# Sequence Determinants of a Minibinder Interface with Ribosomal RNA Small Subunit Methyltransferase I

The target is ribosomal RNA small subunit methyltransferase I from Gammaproteobacteria; the sequence used may be a single domain of it.

Target sequence: MKQNDQTEISAGTLYIVPTPIGNLGDITQRALTVLSDADLIAAEDTRHTGMLLQHFAINARLFALHDHNEQQKADHLISRLQAGQSIALVSDAGTPLINDPGYHLVSKCREAGLKVVPSPVPVRRSQH

Starting minibinder: MSREELDEAFEFIEQDPELYEMFGRYMDEAAGNEELTIAEWPAQLLRFMDIGKEFLAEKERQQ

This is the structural model for those sequences.
Amino acid sequence: MKQNDQTEISAGTLYIVPTPIGNLGDITQRALTVLSDADLIAAEDTRHTGMLLQHFAINARLFALHDHNEQQKADHLISRLQAGQSIALVSDAGTPLINDPGYHLVSKCREAGLKVVPSPVPVRRSQH
Amino acid sequence: MSREELDEAFEFIEQDPELYEMFGRYMDEAAGNEELTIAEWPAQLLRFMDIGKEFLAEKERQQ
């Protein structure tokens, strides 16, 4: 088993990737690496995420998150994480998840004891 | 699909807010509980373009 230079992402881990709306030039290198290395990309907005992935020629599997059947979808993704796959959850800029399907997924992942890696700084609010 | 073709398709879809919302529902369904590979994504976009053209044509006939 090789341990060097494989990927910057860990198996069985949910990565939260905020992406800029309307300005693809602002996406970070780390975000691109996570999107390229993840086994599955879960998207809150398949229109924007699909365009992003096409623009950067990222070969990925895209899974739509939607309010309908959110519990079923979260359970499916959790089973993939428990099987050792990595998932990138793509959310639009700003606070990634307060009222979005991604928030529910993150909560269920934490309840199941799965590793969740947010972007370097939560963008929803700061402490003073 | 070339960047130019992609940009033209999005410009077409964005011209009408109802069409843009329809696009979202279409792509969400295509990627629903099953995975959609990015290689398959352009084909779904092109299928939606046909739907969008008919939608706009019908909308104009009702004016």

All structures and outcomes below are computed rather than measured: effects on binding are predicted by scoring modelled interfaces, and whether any design really binds is unknown.

## Arginine 3 to methionine

Against the baseline, here the starting design, the substitution of arginine 3 to methionine likely ties on binding. The position lies in the binder's first helix. Neither the baseline nor the mutant is placed reliably against the target, so no contact can be compared. Exchanging a charged side chain for a flexible hydrophobic one has no interpretable effect here, and arginine 3 is retained.

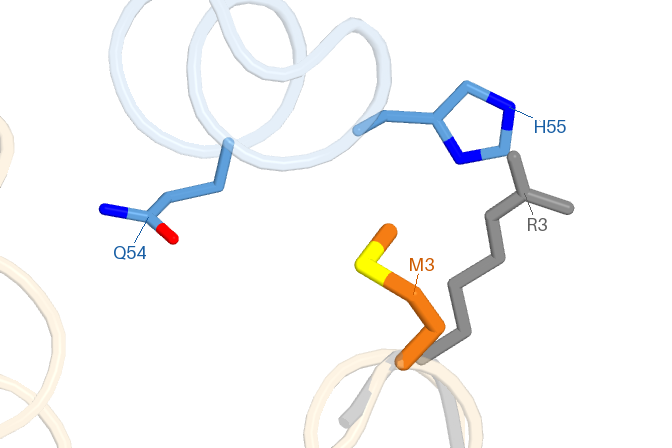
Close-up of arginine 3 to methionine, with the old side chain in gray, the new one in orange and target residues Gln54 and His55 in blue. The close-ups each come from a single predicted structure, whose polar contacts are dashed; the text follows the consensus of the predictions, so the two can differ.

## Tyrosine 20 to tryptophan

Scoring of tyrosine 20 to tryptophan against the target places the mutant above the baseline. The residue sits in the binder's second helix. No dependable contacts are available for the tyrosine, whereas the tryptophan packs against target Arg47 and His48, and its backbone hydrogen-bonds to Arg47. The larger aromatic surface probably suits this patch, although the missing earlier pose prevents a direct comparison. Tryptophan 20 enters the baseline.

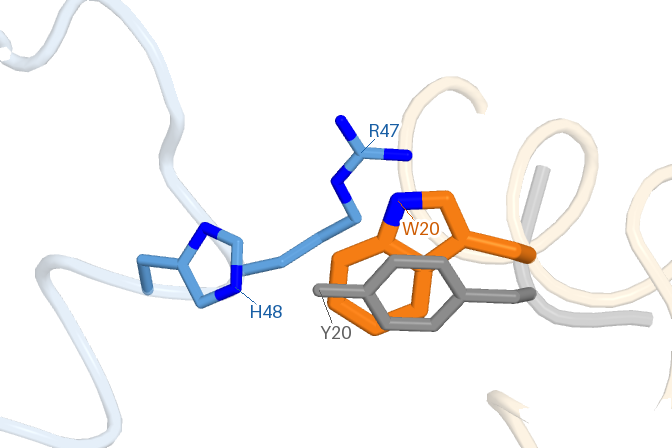
Close-up of tyrosine 20 to tryptophan, with target residues Arg47 and His48.

## Phenylalanine 10 to tyrosine

The calculations indicate that phenylalanine 10 to tyrosine strongly favors complex formation with the target, a large predicted gain. In the first helix, the phenylalanine packs on target Arg47 and Met51; the tyrosine keeps only Met51. Elsewhere, binder Arg3 gains a hydrogen bond to His55, Trp20 reaches Met51 and Thr37 packs on Arg61, while Ile38 loses a backbone hydrogen bond to Gln54. The added hydroxyl makes no recorded contact of its own, so the size of the gain is not explained directly; a small shift of the whole binder may contribute. Tyrosine 10 is carried forward.

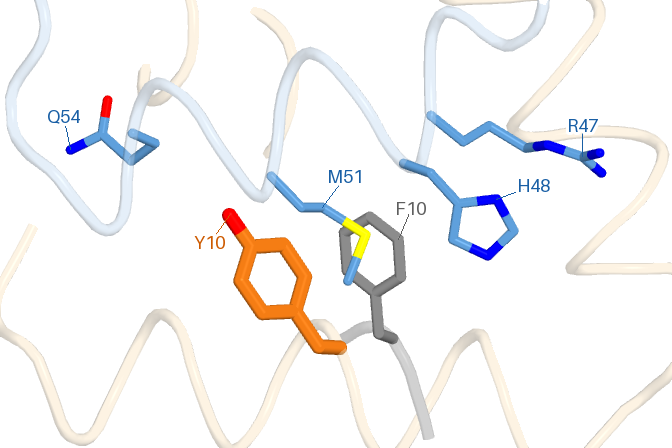
Close-up of phenylalanine 10 to tyrosine, with target residues Arg47, His48, Met51 and Gln54.

## Leucine 6 to valine with phenylalanine 55 to tryptophan

Carrying leucine 6 to valine and phenylalanine 55 to tryptophan, the complex is predicted to be less stable than the baseline. Leucine 6, in the first helix, packs on target Gln54; valine contacts Met51 instead. Position 55, in the third helix, has no lasting target contact with either residue. Tyr10 gains a hydrogen bond to the backbone of Arg47, but Trp20 loses its packing on Met51. The shorter valine may fill the site less well, though the paired substitutions cannot be separated. Both are dropped.

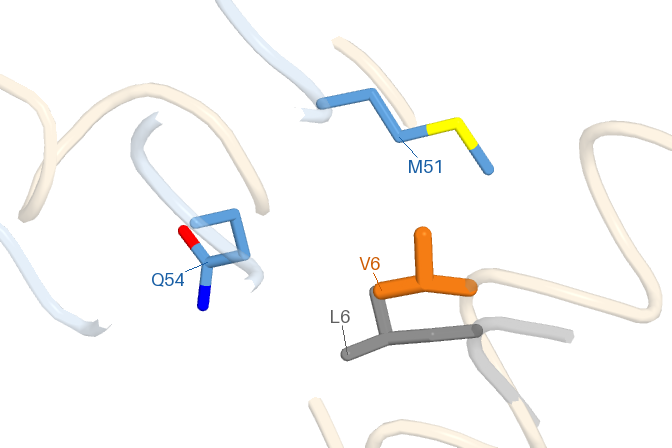
Close-up of leucine 6 to valine, with target residues Met51 and Gln54.

## Glutamate 4 to arginine with tryptophan 20 to tyrosine

The double mutant with glutamate 4 to arginine and tryptophan 20 to tyrosine is a predicted loser for binding the target. Position 4, in the first helix, makes no lasting contact before or after. At position 20, tyrosine retains the backbone hydrogen bond to target Arg47 and the packing on that residue, and it hydrogen-bonds to His48. It no longer packs on His48 or Met51, and Thr37 loses Arg61. The smaller aromatic surface plausibly costs more than the new polar contact returns, but the contribution of arginine 4 remains unresolved. The baseline is unchanged.

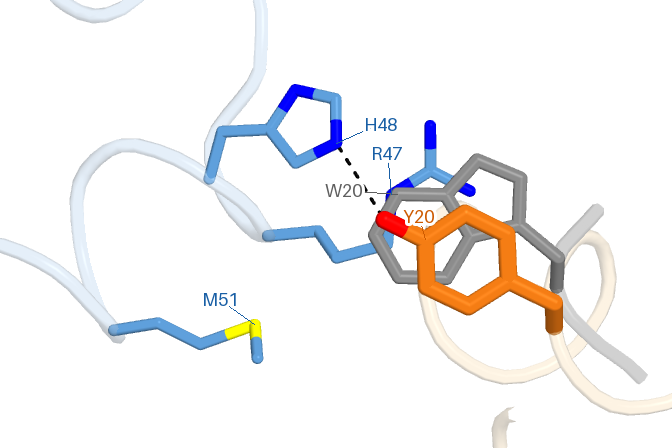
Close-up of tryptophan 20 to tyrosine, with target residues Arg47, His48 and Met51.

## Glutamate 21 to phenylalanine

Against the baseline, glutamate 21 to phenylalanine likely loses on binding. This second-helix position only grazes target Arg47, and the phenylalanine does no more. Tyr10 gains a hydrogen bond to Gln54, yet the prediction still worsens. A likely reason is charge: glutamate is negative and can attract the positive arginine, whereas phenylalanine cannot do so in the same way. Glutamate 21 stays.

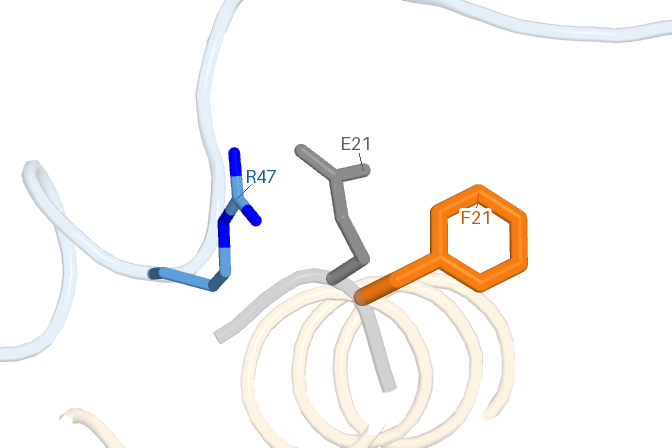
Close-up of glutamate 21 to phenylalanine, with target residue Arg47.

## Aspartate 28 to serine with leucine 36 to lysine

Scoring of aspartate 28 to serine together with leucine 36 to lysine places the mutant far below the baseline. In the second helix, Asp28 hydrogen-bonds to target Thr46 and packs on Ala64. In the following loop, Leu36 forms a backbone-to-backbone hydrogen bond with Leu62. The mutant has no reliable placement in which either contact can be identified. Replacing a hydrophobic side chain with a charged one at position 36 may be harmful, but the loss of Asp28 could equally be responsible. Neither substitution is kept.

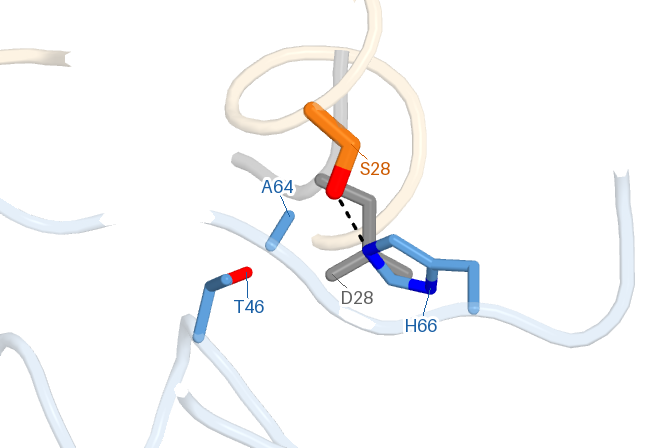
Close-up of aspartate 28 to serine, with target residues Thr46, Ala64 and His66.

## Glycine 32 to serine with glutamate 35 to proline

The calculations indicate that glycine 32 to serine with glutamate 35 to proline favors complex formation with the target. Both positions lie in the loop after the second helix. Gly32 lightly touches target Phe63, Ala64 and Lys73; Ser32 hydrogen-bonds to Asp67 and Lys73. Glu35 brushes Arg61, whereas Pro35 packs on Leu40 and Arg61. Ala31 exchanges packing on Leu62 for Ala64, and Thr37 loses Arg61. Serine's polarity and proline's nonpolar surface plausibly both help, but their shares are not isolated. Both join the baseline.

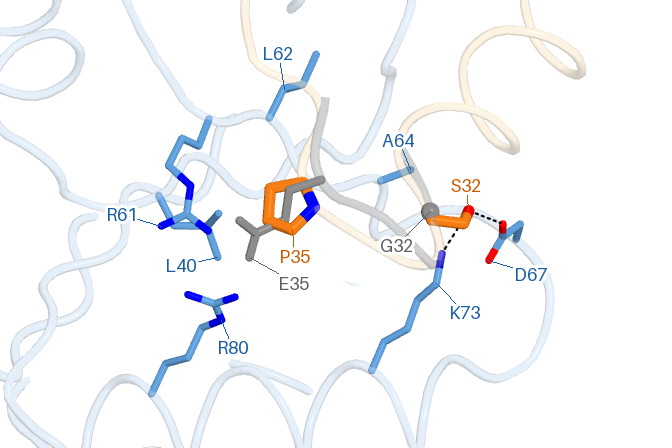
Close-up of glycine 32 to serine and glutamate 35 to proline, with target residues Leu40, Arg61, Leu62, Ala64, Asp67, Lys73 and Arg80.

## Glutamate 21 to aspartate

Carrying glutamate 21 to aspartate, the complex is predicted to be about as stable as the baseline. The shorter side chain remains at the edge of target Arg47, as glutamate does, while Ala31 loses its packing on Ala64. The preserved negative charge may explain why this change is tolerated where phenylalanine is not. With no predicted advantage, aspartate is not adopted.

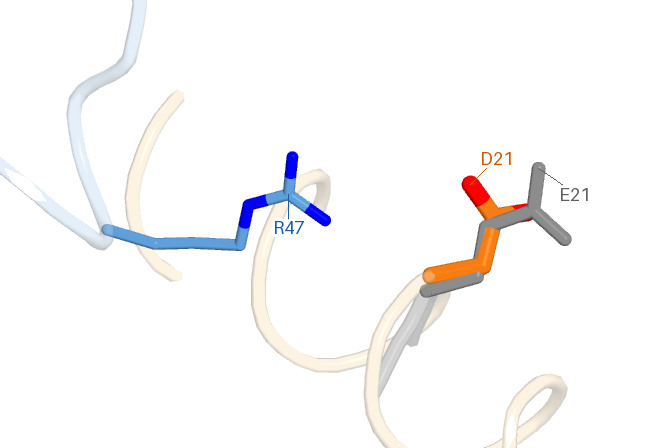
Close-up of glutamate 21 to aspartate, with target residue Arg47.

## Methionine 1 to proline with arginine 3 to glutamine

The double mutant with methionine 1 to proline and arginine 3 to glutamine is a predicted winner for binding the target. Position 1, in the loop before the first helix, has no lasting target contact in either form. At position 3, arginine lightly touches target His55, whereas glutamine hydrogen-bonds to Gln54. An uncharged polar side chain appears well matched to that glutamine, although a contribution from proline 1 cannot be excluded. Both substitutions enter the baseline.

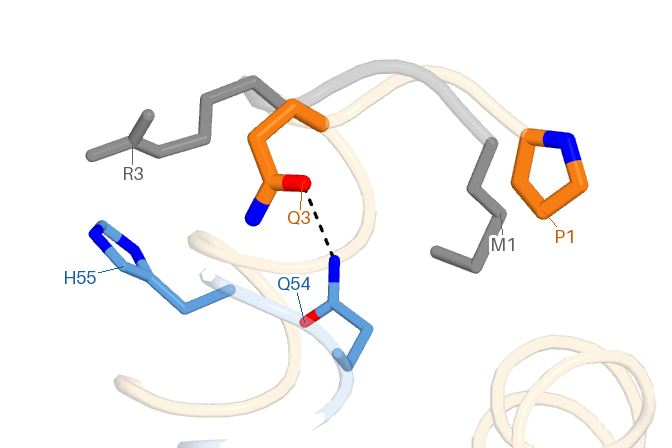
Close-up of arginine 3 to glutamine and methionine 1 to proline, with target residues Gln54 and His55.

## Aspartate 7 to glutamate with glutamate 60 to arginine

Against the baseline, aspartate 7 to glutamate with glutamate 60 to arginine likely ties on binding. Position 7 is in the first helix and position 60 in the third; neither has a lasting target contact before or after substitution. Even the charge reversal at position 60 has little predicted consequence, consistent with a site away from the interface. The baseline stands.

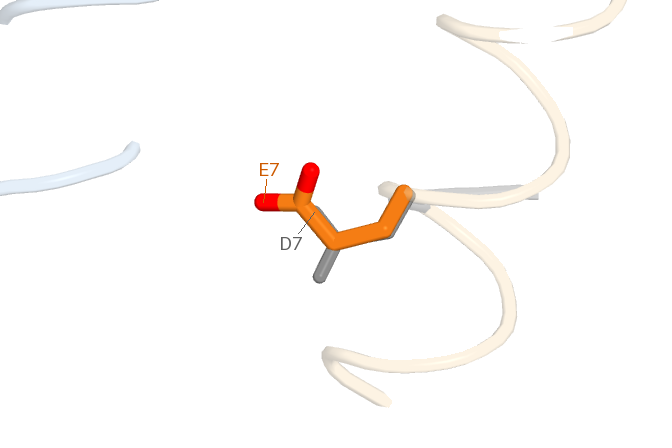
Close-up of aspartate 7 to glutamate, with no target residue close enough to be drawn.

## Leucine 6 to glycine with leucine 36 to valine

Scoring of leucine 6 to glycine with leucine 36 to valine places the mutant far below the baseline. Leu6 packs on target Gln54, and Leu36 pairs with Leu62 through their backbones; the mutant lacks a dependable pose that would show either contact. Glycine removes the entire side chain at position 6, a plausible source of damage, but the valine may also contribute. Both leucines are retained.

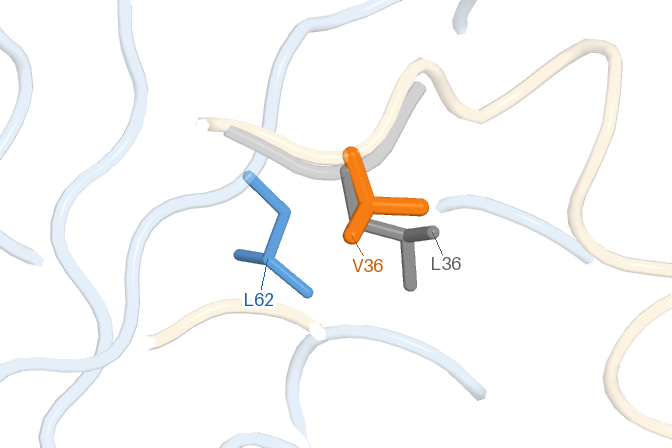
Close-up of leucine 36 to valine, with target residue Leu62.

## Glutamate 14 to arginine with leucine 36 to tyrosine

The calculations indicate that glutamate 14 to arginine with leucine 36 to tyrosine strongly disfavors complex formation with the target. In the first helix, Glu14 grazes target Met51, while Arg14 grazes His48. Tyr36 preserves the backbone pairing with Leu62 and even packs on it. However, Leu6 and Tyr10 lose their contacts with Gln54, and Trp20 loses Met51. Tyrosine's bulk may disturb the fit despite its local contact, but the charge reversal at position 14 is an equally open explanation. Neither change is kept.

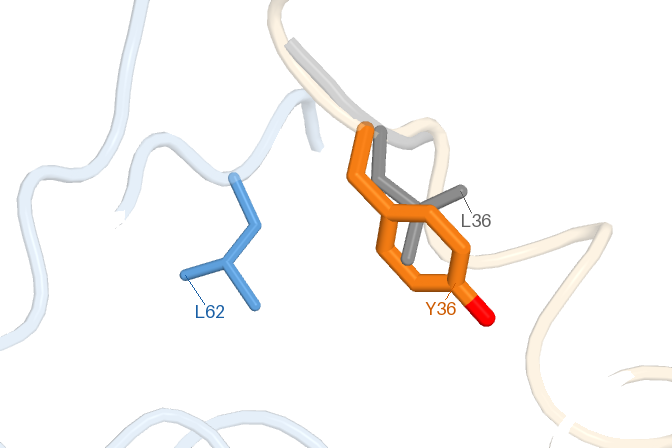
Close-up of leucine 36 to tyrosine, with target residue Leu62.

## Alanine 43 to arginine

Carrying alanine 43 to arginine, the complex is predicted to be about as stable as the baseline. This third-helix position makes no lasting target contact with either side chain. The added length and positive charge therefore appear to have little bearing on the interface. Alanine remains.

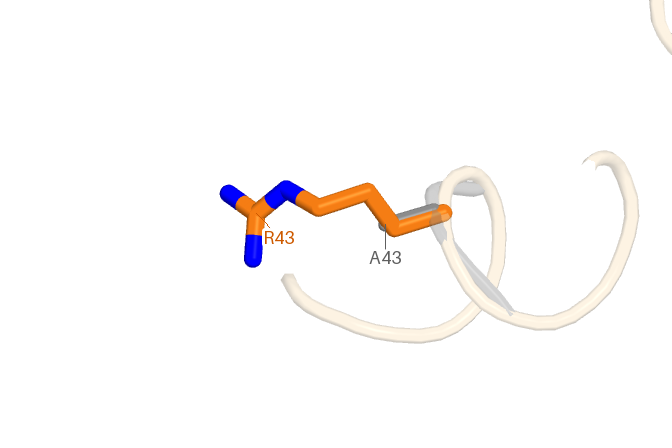
Close-up of alanine 43 to arginine, with no target residue close enough to be drawn.

## Tryptophan 20 to lysine

The tryptophan 20 to lysine mutant is a predicted loser for binding the target. The backbone hydrogen bond to target Arg47 survives, but the side-chain packing on Arg47, His48 and Met51 disappears. Asp28 also loses its packing on Ala64. Lysine lacks an aromatic surface and brings a positive charge towards an arginine, which plausibly accounts for the decline. Tryptophan 20 is retained.

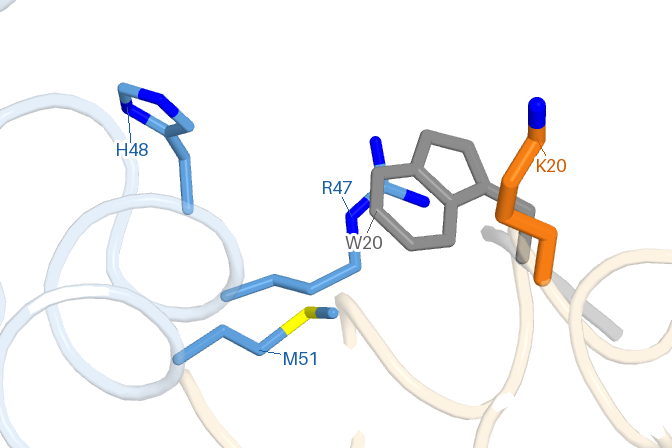
Close-up of tryptophan 20 to lysine, with target residues Arg47, His48 and Met51.

## Aspartate 7 to glutamate with arginine 61 to alanine

Against the baseline, aspartate 7 to glutamate with binder arginine 61 to alanine likely ties on binding. Glu7 now lightly touches target His55, where Asp7 has no lasting contact. Position 61, in the third helix, has none in either form. The longer acidic side chain gains too little contact to matter visibly in the prediction, and the baseline is unchanged.

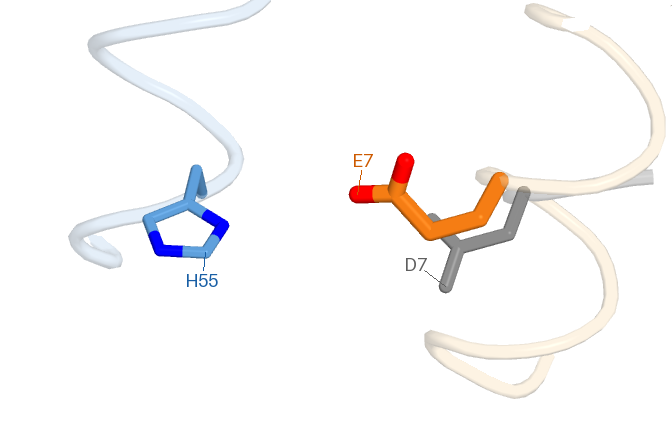
Close-up of aspartate 7 to glutamate, with target residue His55.

## Tryptophan 20 to tyrosine

Scoring of tryptophan 20 to tyrosine alone places the mutant below the baseline. Tyrosine keeps the backbone hydrogen bond to target Arg47 and packs on that residue, but loses His48 and Met51; Asp28 again loses Ala64. With no accompanying substitution, the result supports the inference that tryptophan's larger aromatic surface is valuable here. Tryptophan 20 stays.

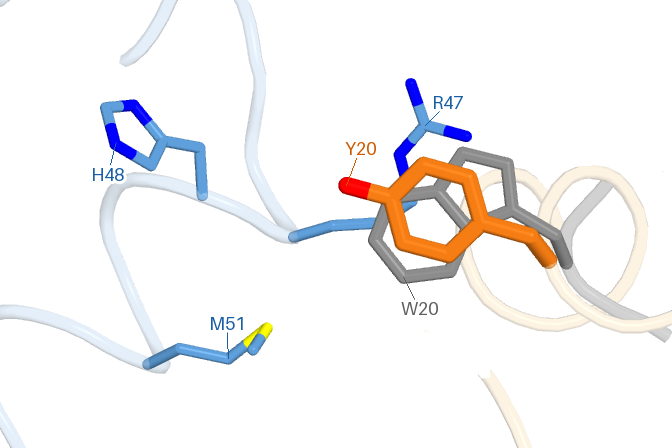
Close-up of tryptophan 20 to tyrosine, with target residues Arg47, His48 and Met51.

## The final design

The best design is the mutant that introduces proline 1 and glutamine 3, on a background already containing tyrosine 10, tryptophan 20, serine 32 and proline 35. It is predicted to bind far better than the starting design, and its modelled interface is confident.

Final sequence: PSQEELDEAYEFIEQDPELWEMFGRYMDEAASNEPLTIAEWPAQLLRFMDIGKEFLAEKERQQ

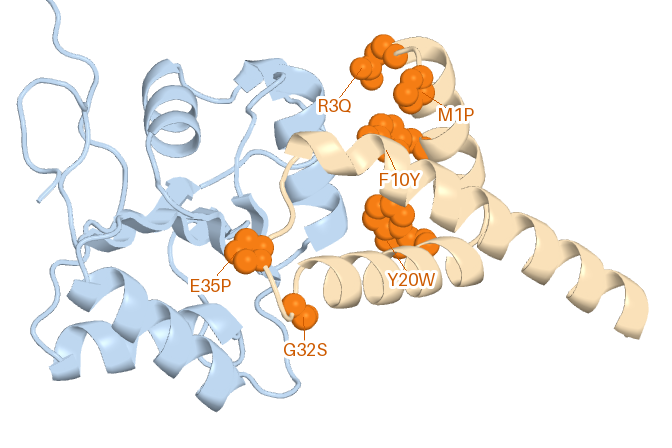
The whole final complex, with the target in pale blue, the binder in pale orange and the side chains that differ from the start as orange spheres.

## What this target wants from a binder

The predictions favor a broad aromatic side chain at binder position 20, against target Arg47, His48 and Met51. Tryptophan is the clearest preference: tyrosine and lysine each score worse when tested alone. Nearby, position 21 favors a negative charge facing Arg47; aspartate is tolerated, whereas phenylalanine is not.

Along the first helix, tyrosine 10 is strongly preferred over phenylalanine, and in the final model it packs on Met51 and hydrogen-bonds to Gln54. Leucine 6 and glutamine 3 also meet Gln54. Trimming leucine 6 is best avoided, though its valine and glycine variants are tested only with other changes; the benefit of glutamine 3 is likewise shared with proline 1.

The loop favors serine 32 near Lys73 and proline 35 against Leu40 and Arg61, as a pair. Asp28 and Leu36 deserve caution. Every substitution tried at position 36 accompanies a large predicted loss, but always alongside another edit, and Asp28 is changed only once, in such a pair. The third helix also contributes through Ile38 and Trp41, which pack on several target residues but are never varied. By contrast, changes at positions 7, 43, 60 and 61 have little predicted effect, making them poor places to seek stronger binding through the substitutions tried.